# Pairing a minibinder with the terminal strand of an ASCH domain

The starting design was a 94-residue minibinder that laid one strand and one helix against its target, an ASCH domain-containing protein from the Terrabacteria group.

Target sequence: MEHIMKLYASNFTSLANNNKTREYRLNDSKRRLIKPTDTIRFQKLPDYDEEVIAEVLKREDFPNWYSCYEKYFDEDFKERYRDVEEVVQNTYNGYYTEEETKENGCVVFTIKVLQKIKK

Starting binder sequence: GIHILKIGGKEALVSVEVIERKKDSVTVRVTQLNKGFNENSVAMKLADYIEDKLKEKGIKIKKIRIFFKPKQVEISFKVEPEHVDEVISLVKNN

The predicted pose of the binder on its target:
């Protein structure tokens, strides 16, 4: 099953530069539909001139950002952040509120890039 | 054909072979001849090079697709049908 996610340029470029990555999201109703072996089509906003198609290898559900960032800090965050708390604060400051995190939890998708498309 | 790509201050030698010709597209296989380069960087750099050379000739690429397969990278270039031969020529002559 294919799922669509839209990303503005800075977040899209980070995804586009790797063949494998982890995608960190609020575990809302749309993300709960995503299963291993499904594909995600990431579309670049605002022009839709680039896309990345990735396979979901694994999904991992967490109650909060602290738990998922703690698990993957050394692999995904230690070059950019001092510690897990800094990543959590950056998330609350720029992406998701603490309230919606408590309501939904979060999810980590391990993905493998299958295809990159430039129009 | 053999192409030289500058990546991170080093030169990647890549073999670029046409593996499929369609009415409006050309697909190539990209193989690193000297090891040690990130395959995503090689693929993107080669795609940019081909696009730039075609732009110099007034040829617009309608779509580029990069396929990351287990043992090889493939790149598809979609162009107007009258430009397919020029894409093939560029791949062979560099």
């Amino acid at each position: 099953m294919e799922h669509i996610m839209k990303l503005y340029a800075s977040n899209f470029t980070s995804l586009a530069n790797n063949n494998k990555t982890r995608e960190y999201r609020l575990n809302d109703s749309k993300r709960r539909l995503i299963k291993p072996t499904d594909t995600i089509r990431f579309q670049k906003l605002p022009d839709y001139d680039e896309e990345v198609i990735a396979e979901v290898l694994k999904r991992e559900d967490f109650p909060n950002w602290y738990s998922c960032y703690e698990k993957y800090f050394d692999e995904d965050f230690k070059e950019r952040y001092r510690d897990v708390e800094e990543v959590v604060q950056n998330t609350y400051n720029g992406y998701y509120t603490e309230e919606e995190t408590k309501e939904n939890g979060c999810v980590v998708f391990t993905i493998k890039v299958l295809q990159k498309i430039k129009k | 054909g053999i192409h030289i790509l500058k990546i991170g201050g080093k030169e990647a030698l890549v073999s670029v072979e046409v593996i499929e010709r369609k009415k409006d597209s050309v697909t190539v296989r990209v193989t690193q001849l000297n090891k040690g380069f990130n395959e995503n960087s090689v693929a993107m750099k080669l795609a940019d090079y081909i696009e730039d050379k075609l732009k110099e000739k007034g040829i617009k690429i309608k779509k580029i697709r990069i396929f990351f397969k287990p043992k090889q990278v493939e790149i598809s270039f979609k162009v107007e049908p009258e430009h397919v031969d020029e894409v093939i020529s560029l791949v062979k002559n560099n």

Nothing was measured in a lab: the structures and the verdict on each mutant were computed predictions.

The binder's fourth strand paired with the target's C-terminal strand. Binder residues Ile64, Ile66 and Phe68 made backbone hydrogen bonds with target residues Lys118, Lys116 and Leu114, respectively. From the binder's first helix, Asn40 hydrogen-bonded to the target's Lys116 and Asn17 backbone, while Glu51 formed a salt bridge with target Lys118.

A script chose the replacements, making each mutant from the best binder so far, called the parent.

## The binder's sheet

The p.Ser76Glu mutant was a far poorer predicted binder than the starting design. Binder Ser76, on the fifth strand, had no lasting contact with the target, yet with glutamate there the complex could not be modelled reliably. The contacts did not explain why.

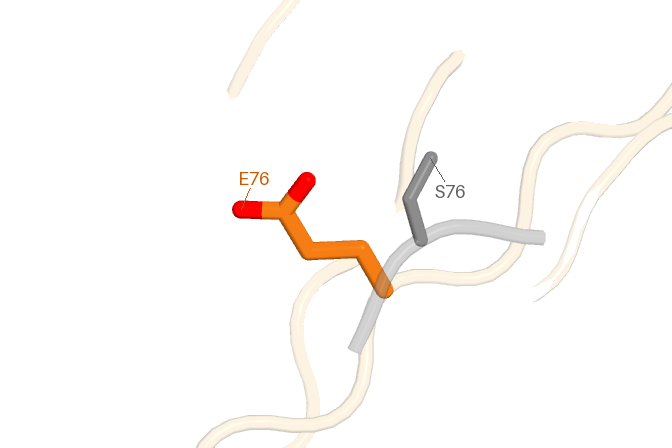
In this overlay of p.Ser76Glu on the parent's pose, the old side chain is gray and the new one orange; target residues, blue in close-ups, are too distant to appear. Only one of the repeated predictions is pictured each time, with dashes for its possible hydrogen bonds; the discussion ignores those that don't recur across predictions.

With p.Lys63Glu, the mutant outperformed its parent in silico and took its place. Both side chains rested against target Ile117, so packing offered no clear explanation. A negative charge may simply have suited the neighbourhood of target Lys118 and Lys119 better than a positive one.

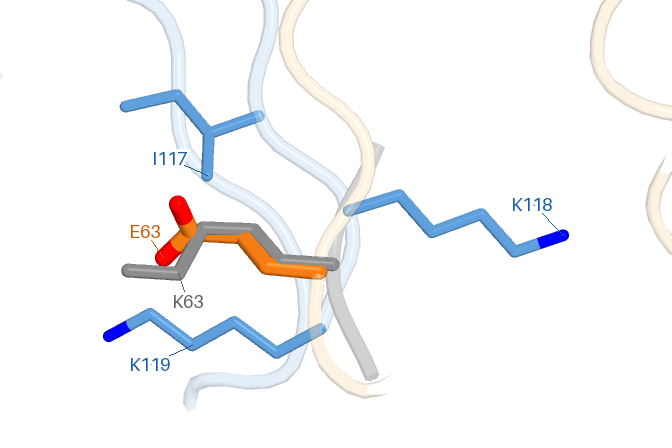
The p.Lys63Glu replacement beside target Ile117, Lys118 and Lys119.

## The helix and strand around target Lys116 and Lys118

The p.Asn40His replacement gave a much poorer predicted binder. The binder's asparagine had hydrogen-bonded to target Lys116, whereas the histidine mutant found no dependable placement. In this parent, the larger ring may have been hard to accommodate.

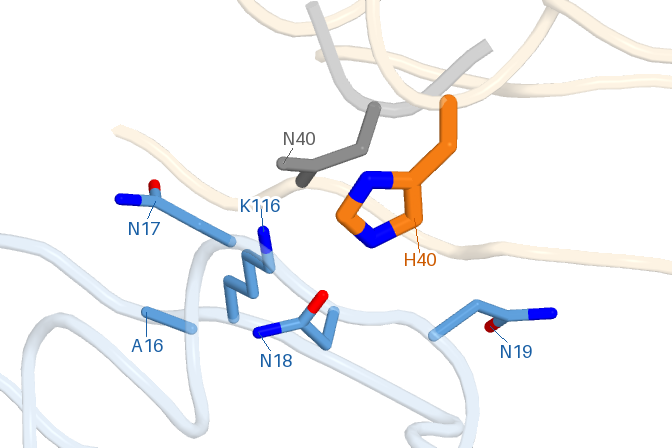
The p.Asn40His replacement near target Ala16 to Asn19 and Lys116.

The p.Ile64Tyr mutant performed about the same as its parent in silico and was not kept. Tyrosine preserved the backbone bond to target Lys118 and added packing against that residue, while binder Glu63 shifted from target Ile117 to Lys119. The extra contact brought no net gain.

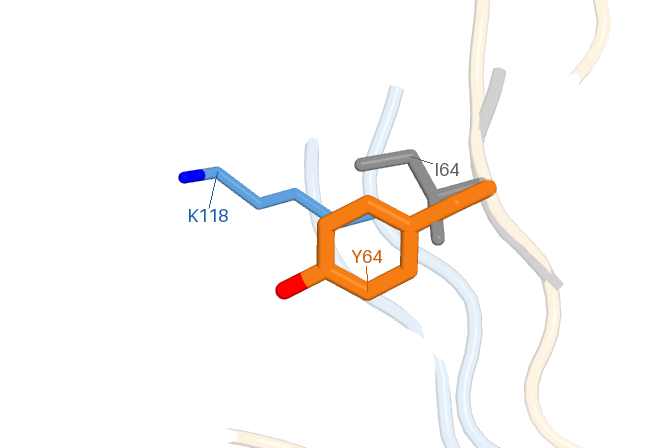
The p.Ile64Tyr replacement next to target Lys118.

Combining p.Lys62Glu, p.Ile64Leu and p.Phe68Leu produced a poorer predicted binder. Binder position 62 only grazed target Lys119 before and after, and both leucines maintained the backbone pairing. Binder Leu68 still touched target Val113 but lacked phenylalanine's contact with target Lys116. That loss may have mattered, though the replacements were not tested separately.

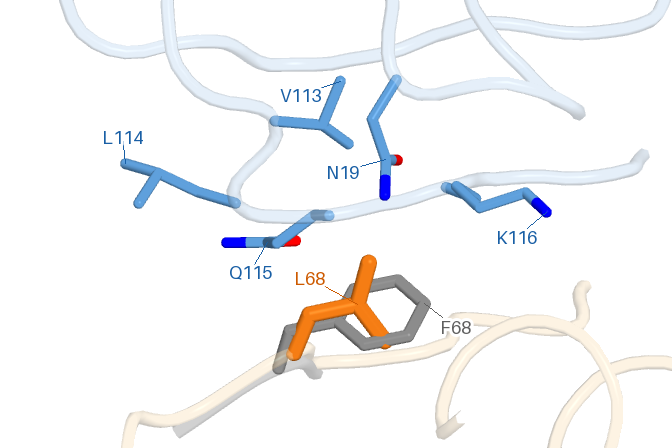
The p.Phe68Leu replacement with target Asn19 and Val113 to Lys116.

A mutant carrying p.Glu63Ala and p.Phe68Tyr underperformed badly in silico. In the parent, Glu63 had leaned on target Ile117, and Phe68 on target Val113 and Lys116; the mutant had no trustworthy bound arrangement. The lost charge, the added hydroxyl or both could have been responsible.

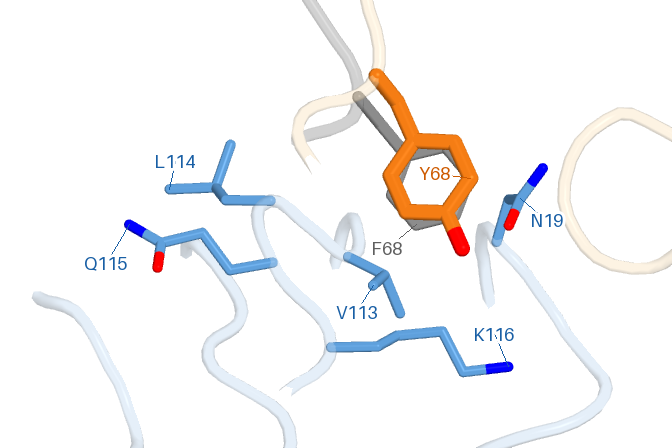
The p.Phe68Tyr replacement, overlaid on the parent's pose, near target Asn19 and Val113 to Lys116.

Together, p.Asn40His, p.Asp52Asn and p.Ile64Tyr made a better predicted binder, and all three were carried forward. Binder His40 retained the hydrogen bond to target Lys116 and nestled against target Asn18, Asn19, Val113 and Lys116. Binder Tyr64 lay against target Lys118, and binder Ile66 gained packing on target Lys116. Binder position 52 made no persistent contact in either form.

Alone, the histidine had been very harmful and the tyrosine neutral. Their effects therefore seemed to depend on each other or on removing the charge at position 52.

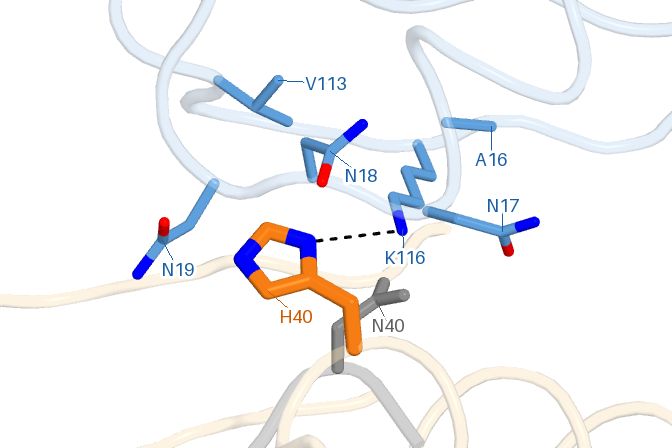
The p.Asn40His replacement among target Ala16 to Asn19, Val113 and Lys116.

## Both faces of the paired strand, and the helix alongside

The pair p.Met44Tyr and p.Arg65Tyr yielded a far poorer predicted binder than the new parent. Binder Met44 had sat against target Ala16 and Lys116, while binder Arg65 had hydrogen-bonded to target Gln115 and lain along Ile117. With rings replacing both flexible side chains, the binder could not be placed with confidence, perhaps because of their shape.

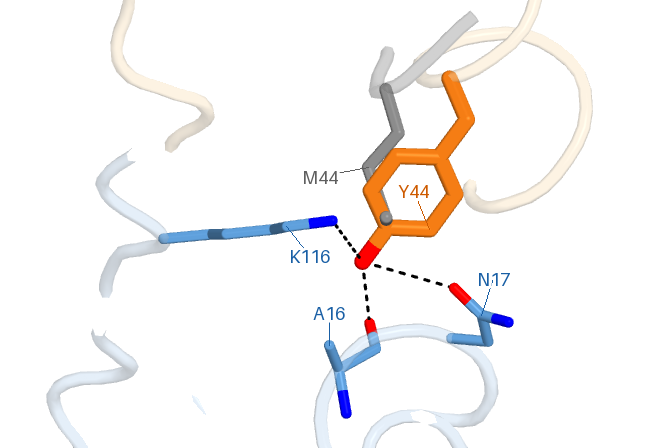
The p.Met44Tyr replacement facing target Ala16, Asn17 and Lys116.

With p.His40Val and p.Arg65Lys, the design underperformed by a wide margin in silico. Valine still touched target Asn17 to Asn19 and Lys116, but lost the Val113 contact and had no polar side chain to bond with Lys116. Lysine kept arginine's charge and its contact with target Ile117, but not the hydrogen bond to target Gln115. A new bond from binder Glu39 to target Asn19 apparently could not compensate.

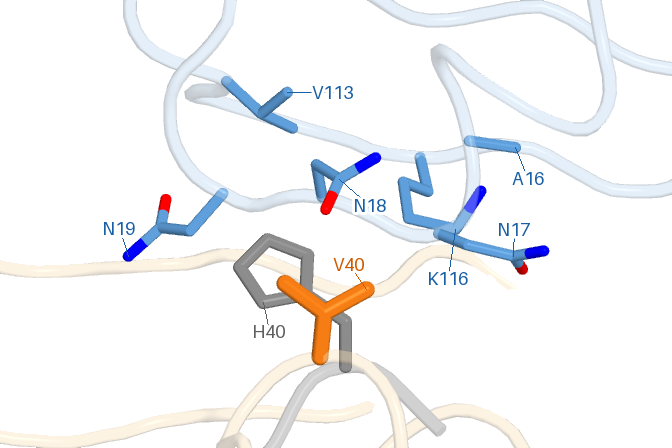
The p.His40Val replacement among target Ala16 to Asn19, Val113 and Lys116.

The mutant with p.Asn38Gly, p.Ser41Asp and p.Tyr64Leu was a much poorer predicted binder. Binder position 38 lost its faint touch on target Asn17, and position 41 remained without a stable contact. Leucine held the backbone bond to target Lys118 but not the packing, and binder Ile66 stopped packing against target Lys116. Looser contact with these lysines was one plausible cause, and glycine's flexibility another.

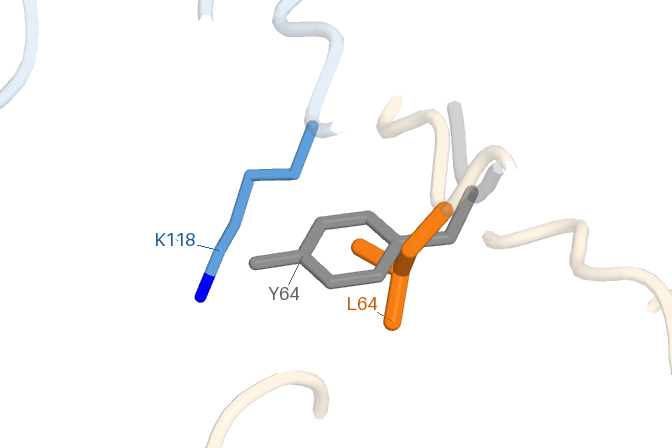
The p.Tyr64Leu replacement beside target Lys118.

Introducing p.Arg65Asn and p.Ile66Leu made the binder underperform sharply in silico. Asparagine preserved the contacts with target Gln115 and Ile117. Leucine kept the backbone bond to target Lys116 but no longer packed against it, and binder His40 lost touch with target Asn19. Isoleucine branches close to the backbone and favors strands more than leucine does, while asparagine is a weak strand former, so either replacement might have unsettled the pairing.

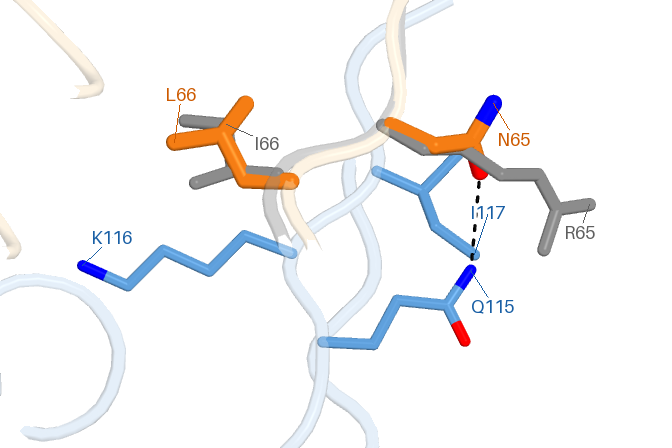
The p.Arg65Asn and p.Ile66Leu replacements opposite target Gln115, Lys116 and Ile117.

On its own, p.Arg65Tyr gave a far poorer predicted binder. Where arginine had engaged target Gln115 and Ile117, no credible complex emerged, suggesting that a rigid ring could not stand in for that long polar side chain. This replacement was enough to account for the earlier failure alongside p.Met44Tyr, whose own effect remained unknown.

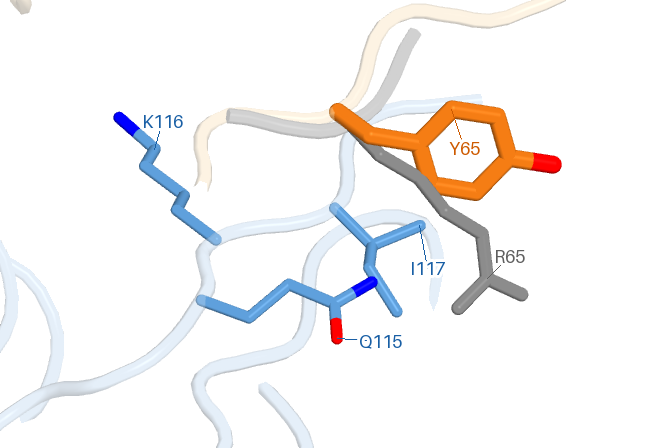
The p.Arg65Tyr replacement opposite target Gln115, Lys116 and Ile117.

The combination of p.Glu63Asp, p.Phe67Tyr and p.Phe68Val greatly underperformed in silico. The parent's residues had touched target Lys119, Gln115 and the Val113 region, respectively, but the mutant's position on the target was uncertain. Shrinking binder Phe68 may have removed useful packing, although the other replacements could also have contributed.

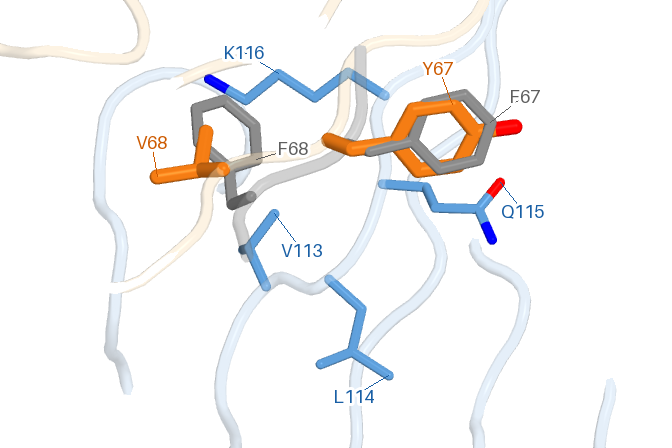
The p.Phe68Val and p.Phe67Tyr replacements, overlaid on the parent's pose, along target Val113 to Lys116.

A mutant bearing p.His40Gln, p.Tyr64Pro and p.Phe68Ala was a far poorer predicted binder. It lost the rings that had covered target Asn18, Val113, Lys116 and Lys118, and could not be docked convincingly. Proline also lacks a backbone amide hydrogen, which probably made it a bad fit for a paired strand.

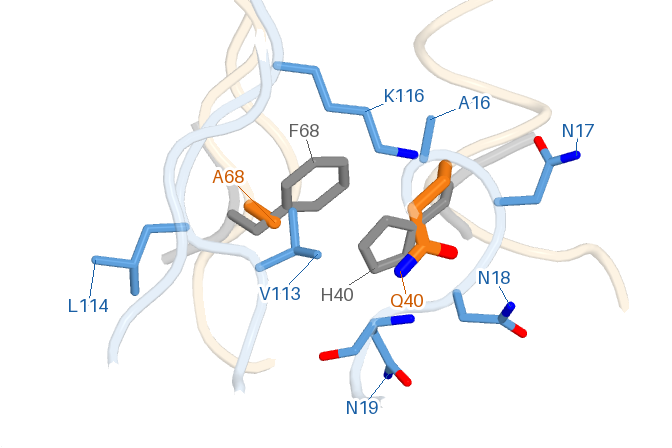
The p.His40Gln and p.Phe68Ala replacements, overlaid on the parent's pose, near target Ala16 to Asn19, Val113, Leu114 and Lys116.

The p.Ile66Asp mutant underperformed heavily in silico. Isoleucine had both bonded to the backbone of target Lys116 and packed against that residue; aspartate left no well-defined complex. An acid beside a lysine can look attractive, but lysine carries its charge at the tip of a hydrocarbon stem. This position seemed to need a strand-forming, nonpolar partner for that stem.

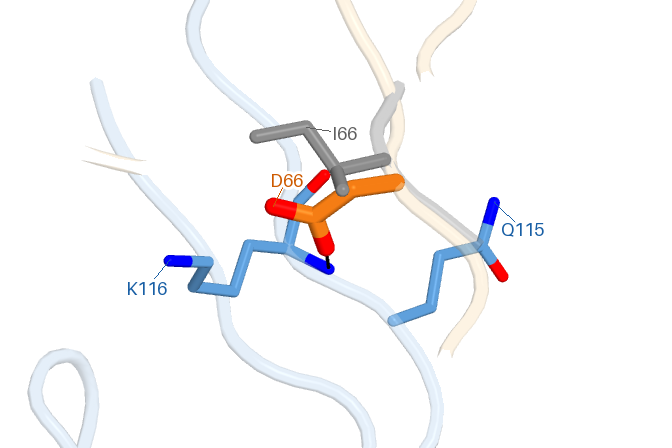
The p.Ile66Asp replacement beside target Gln115 and Lys116.

## The helix facing target Ala16 and Asn17

With p.Ser41Gln and p.Met44Ile, the mutant was a far better predicted binder and became the parent. Glutamine reached target Asn17, which the shorter serine had not steadily touched, and isoleucine preserved methionine's contacts with target Ala16 and Lys116. Binder Asn38 gained hydrogen bonds to the target's Asn17 backbone and Asn19, while binder His40 gave up its Asn19 contact. The pair may have seated the helix more snugly, but neither replacement could be credited alone.

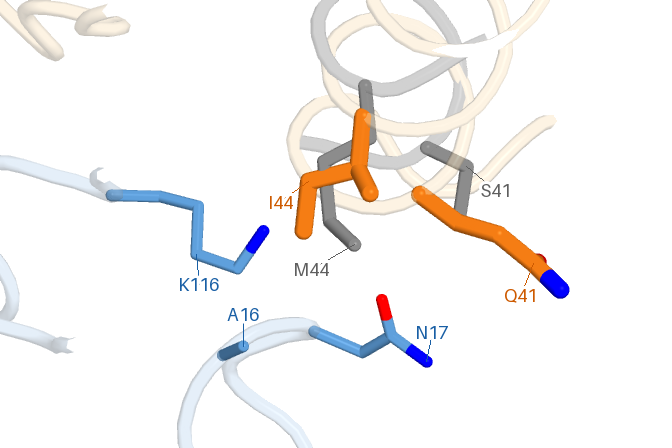
The p.Met44Ile and p.Ser41Gln replacements facing target Ala16, Asn17 and Lys116.

## Side chains along target Gln115 to Lys118

The p.Tyr64Ile reversion strongly underperformed in silico. In this parent, tyrosine had hydrogen-bonded to target Lys116 and packed against target Lys118; isoleucine kept only the backbone pairing. Binder His40 also traded contacts with target Ala16 and Asn17 for Lys116, and binder Asn38 lost its bond to target Asn17. A once neutral choice now mattered, perhaps because the surrounding contacts had come to depend on tyrosine.

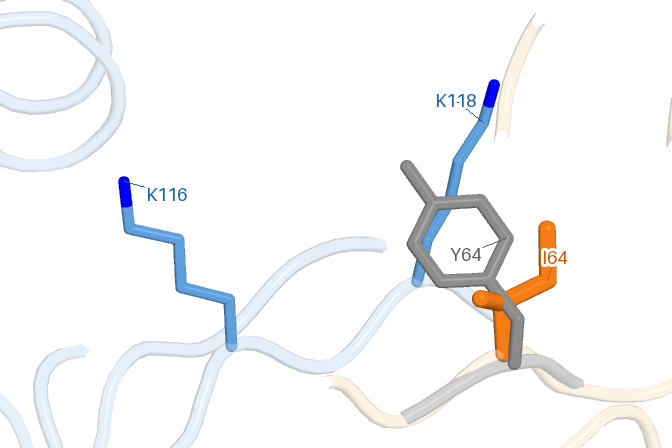
The p.Tyr64Ile replacement near target Lys116 and Lys118.

The p.Phe67Glu replacement made a poorer predicted binder. Both side chains lay against target Gln115, so the contacts did not explain the drop. The flat ring may have covered that residue better or given the strand more support.

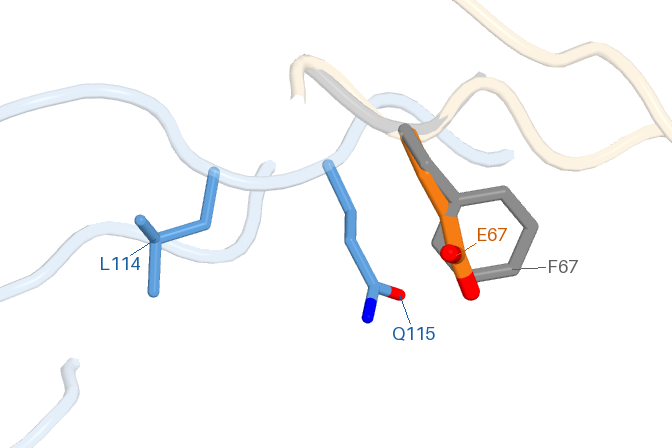
The p.Phe67Glu replacement beside target Leu114 and Gln115.

Pairing p.Asp48Ile with p.Arg65His resulted in a much poorer predicted binder. Isoleucine removed binder Asp48's salt bridge with target Lys118, and binder Tyr64 lost its hydrogen bond to target Lys116. Histidine maintained the contacts with target Gln115 and Ile117. The salt bridge was a natural suspect, but every other mutant lacking binder Arg65 had also fared badly.

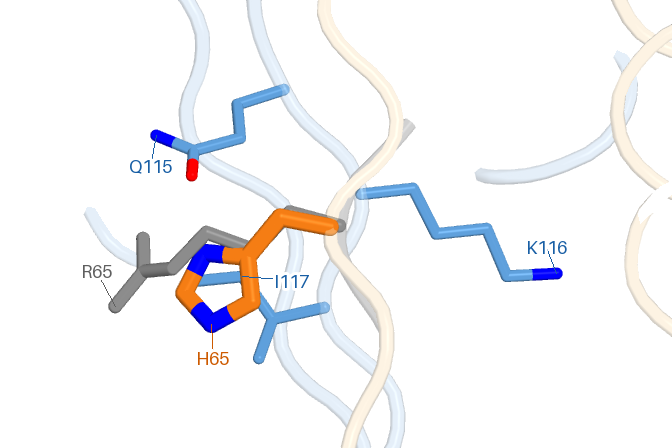
The p.Arg65His replacement opposite target Gln115, Lys116 and Ile117.

## The whole interface

The best design was the one that added p.Ser41Gln and p.Met44Ile to the inherited p.Asn40His, p.Asp52Asn, p.Lys63Glu and p.Ile64Tyr. It was a far better predicted binder than the start, with a confidently modelled interface.

Final binder sequence: GIHILKIGGKEALVSVEVIERKKDSVTVRVTQLNKGFNEHQVAIKLADYIENKLKEKGIKIKEYRIFFKPKQVEISFKVEPEHVDEVISLVKNN

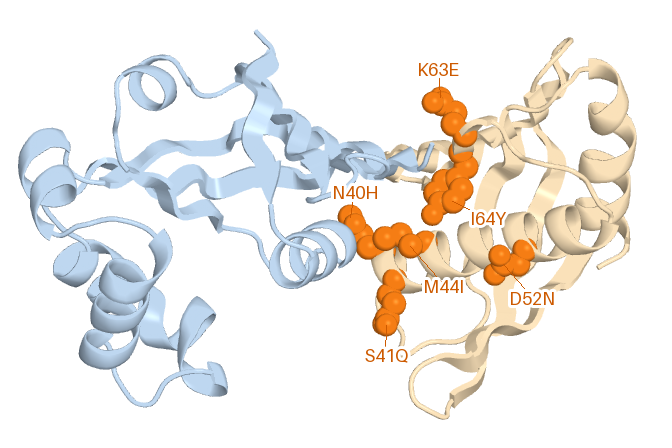
The final complex, with the target pale blue, the binder pale orange and side chains that differ from the start as orange spheres.

The predictions favored a binder strand paired to target Lys118, Lys116 and Leu114 through positions 64, 66 and 68. The preferred side chains were a tyrosine at 64 to engage the lysines, a branched, nonpolar isoleucine at 66, and a phenylalanine at 68 against target Val113. On the strand's other face, they favored arginine at 65 and phenylalanine at 67 near target Gln115. Acidic binder residues complemented the target's basic end, with Asp48 and Glu51 bridging to target Lys118 and Glu63 beside target Lys119.

Against target Ala16 to Asn19, the predictions favored the binder's polar Asn38, His40 and Gln41 next to nonpolar Ile44, although histidine succeeded only in the company of Asn52 and Tyr64. They argued against acids at binder positions 66, 67 and 76, tyrosine at 65, and removing Tyr64 from the finished interface. Less certainly, since these came only in combinations, they also disfavored shrinking Phe68, losing Asp48 and putting proline in the paired strand.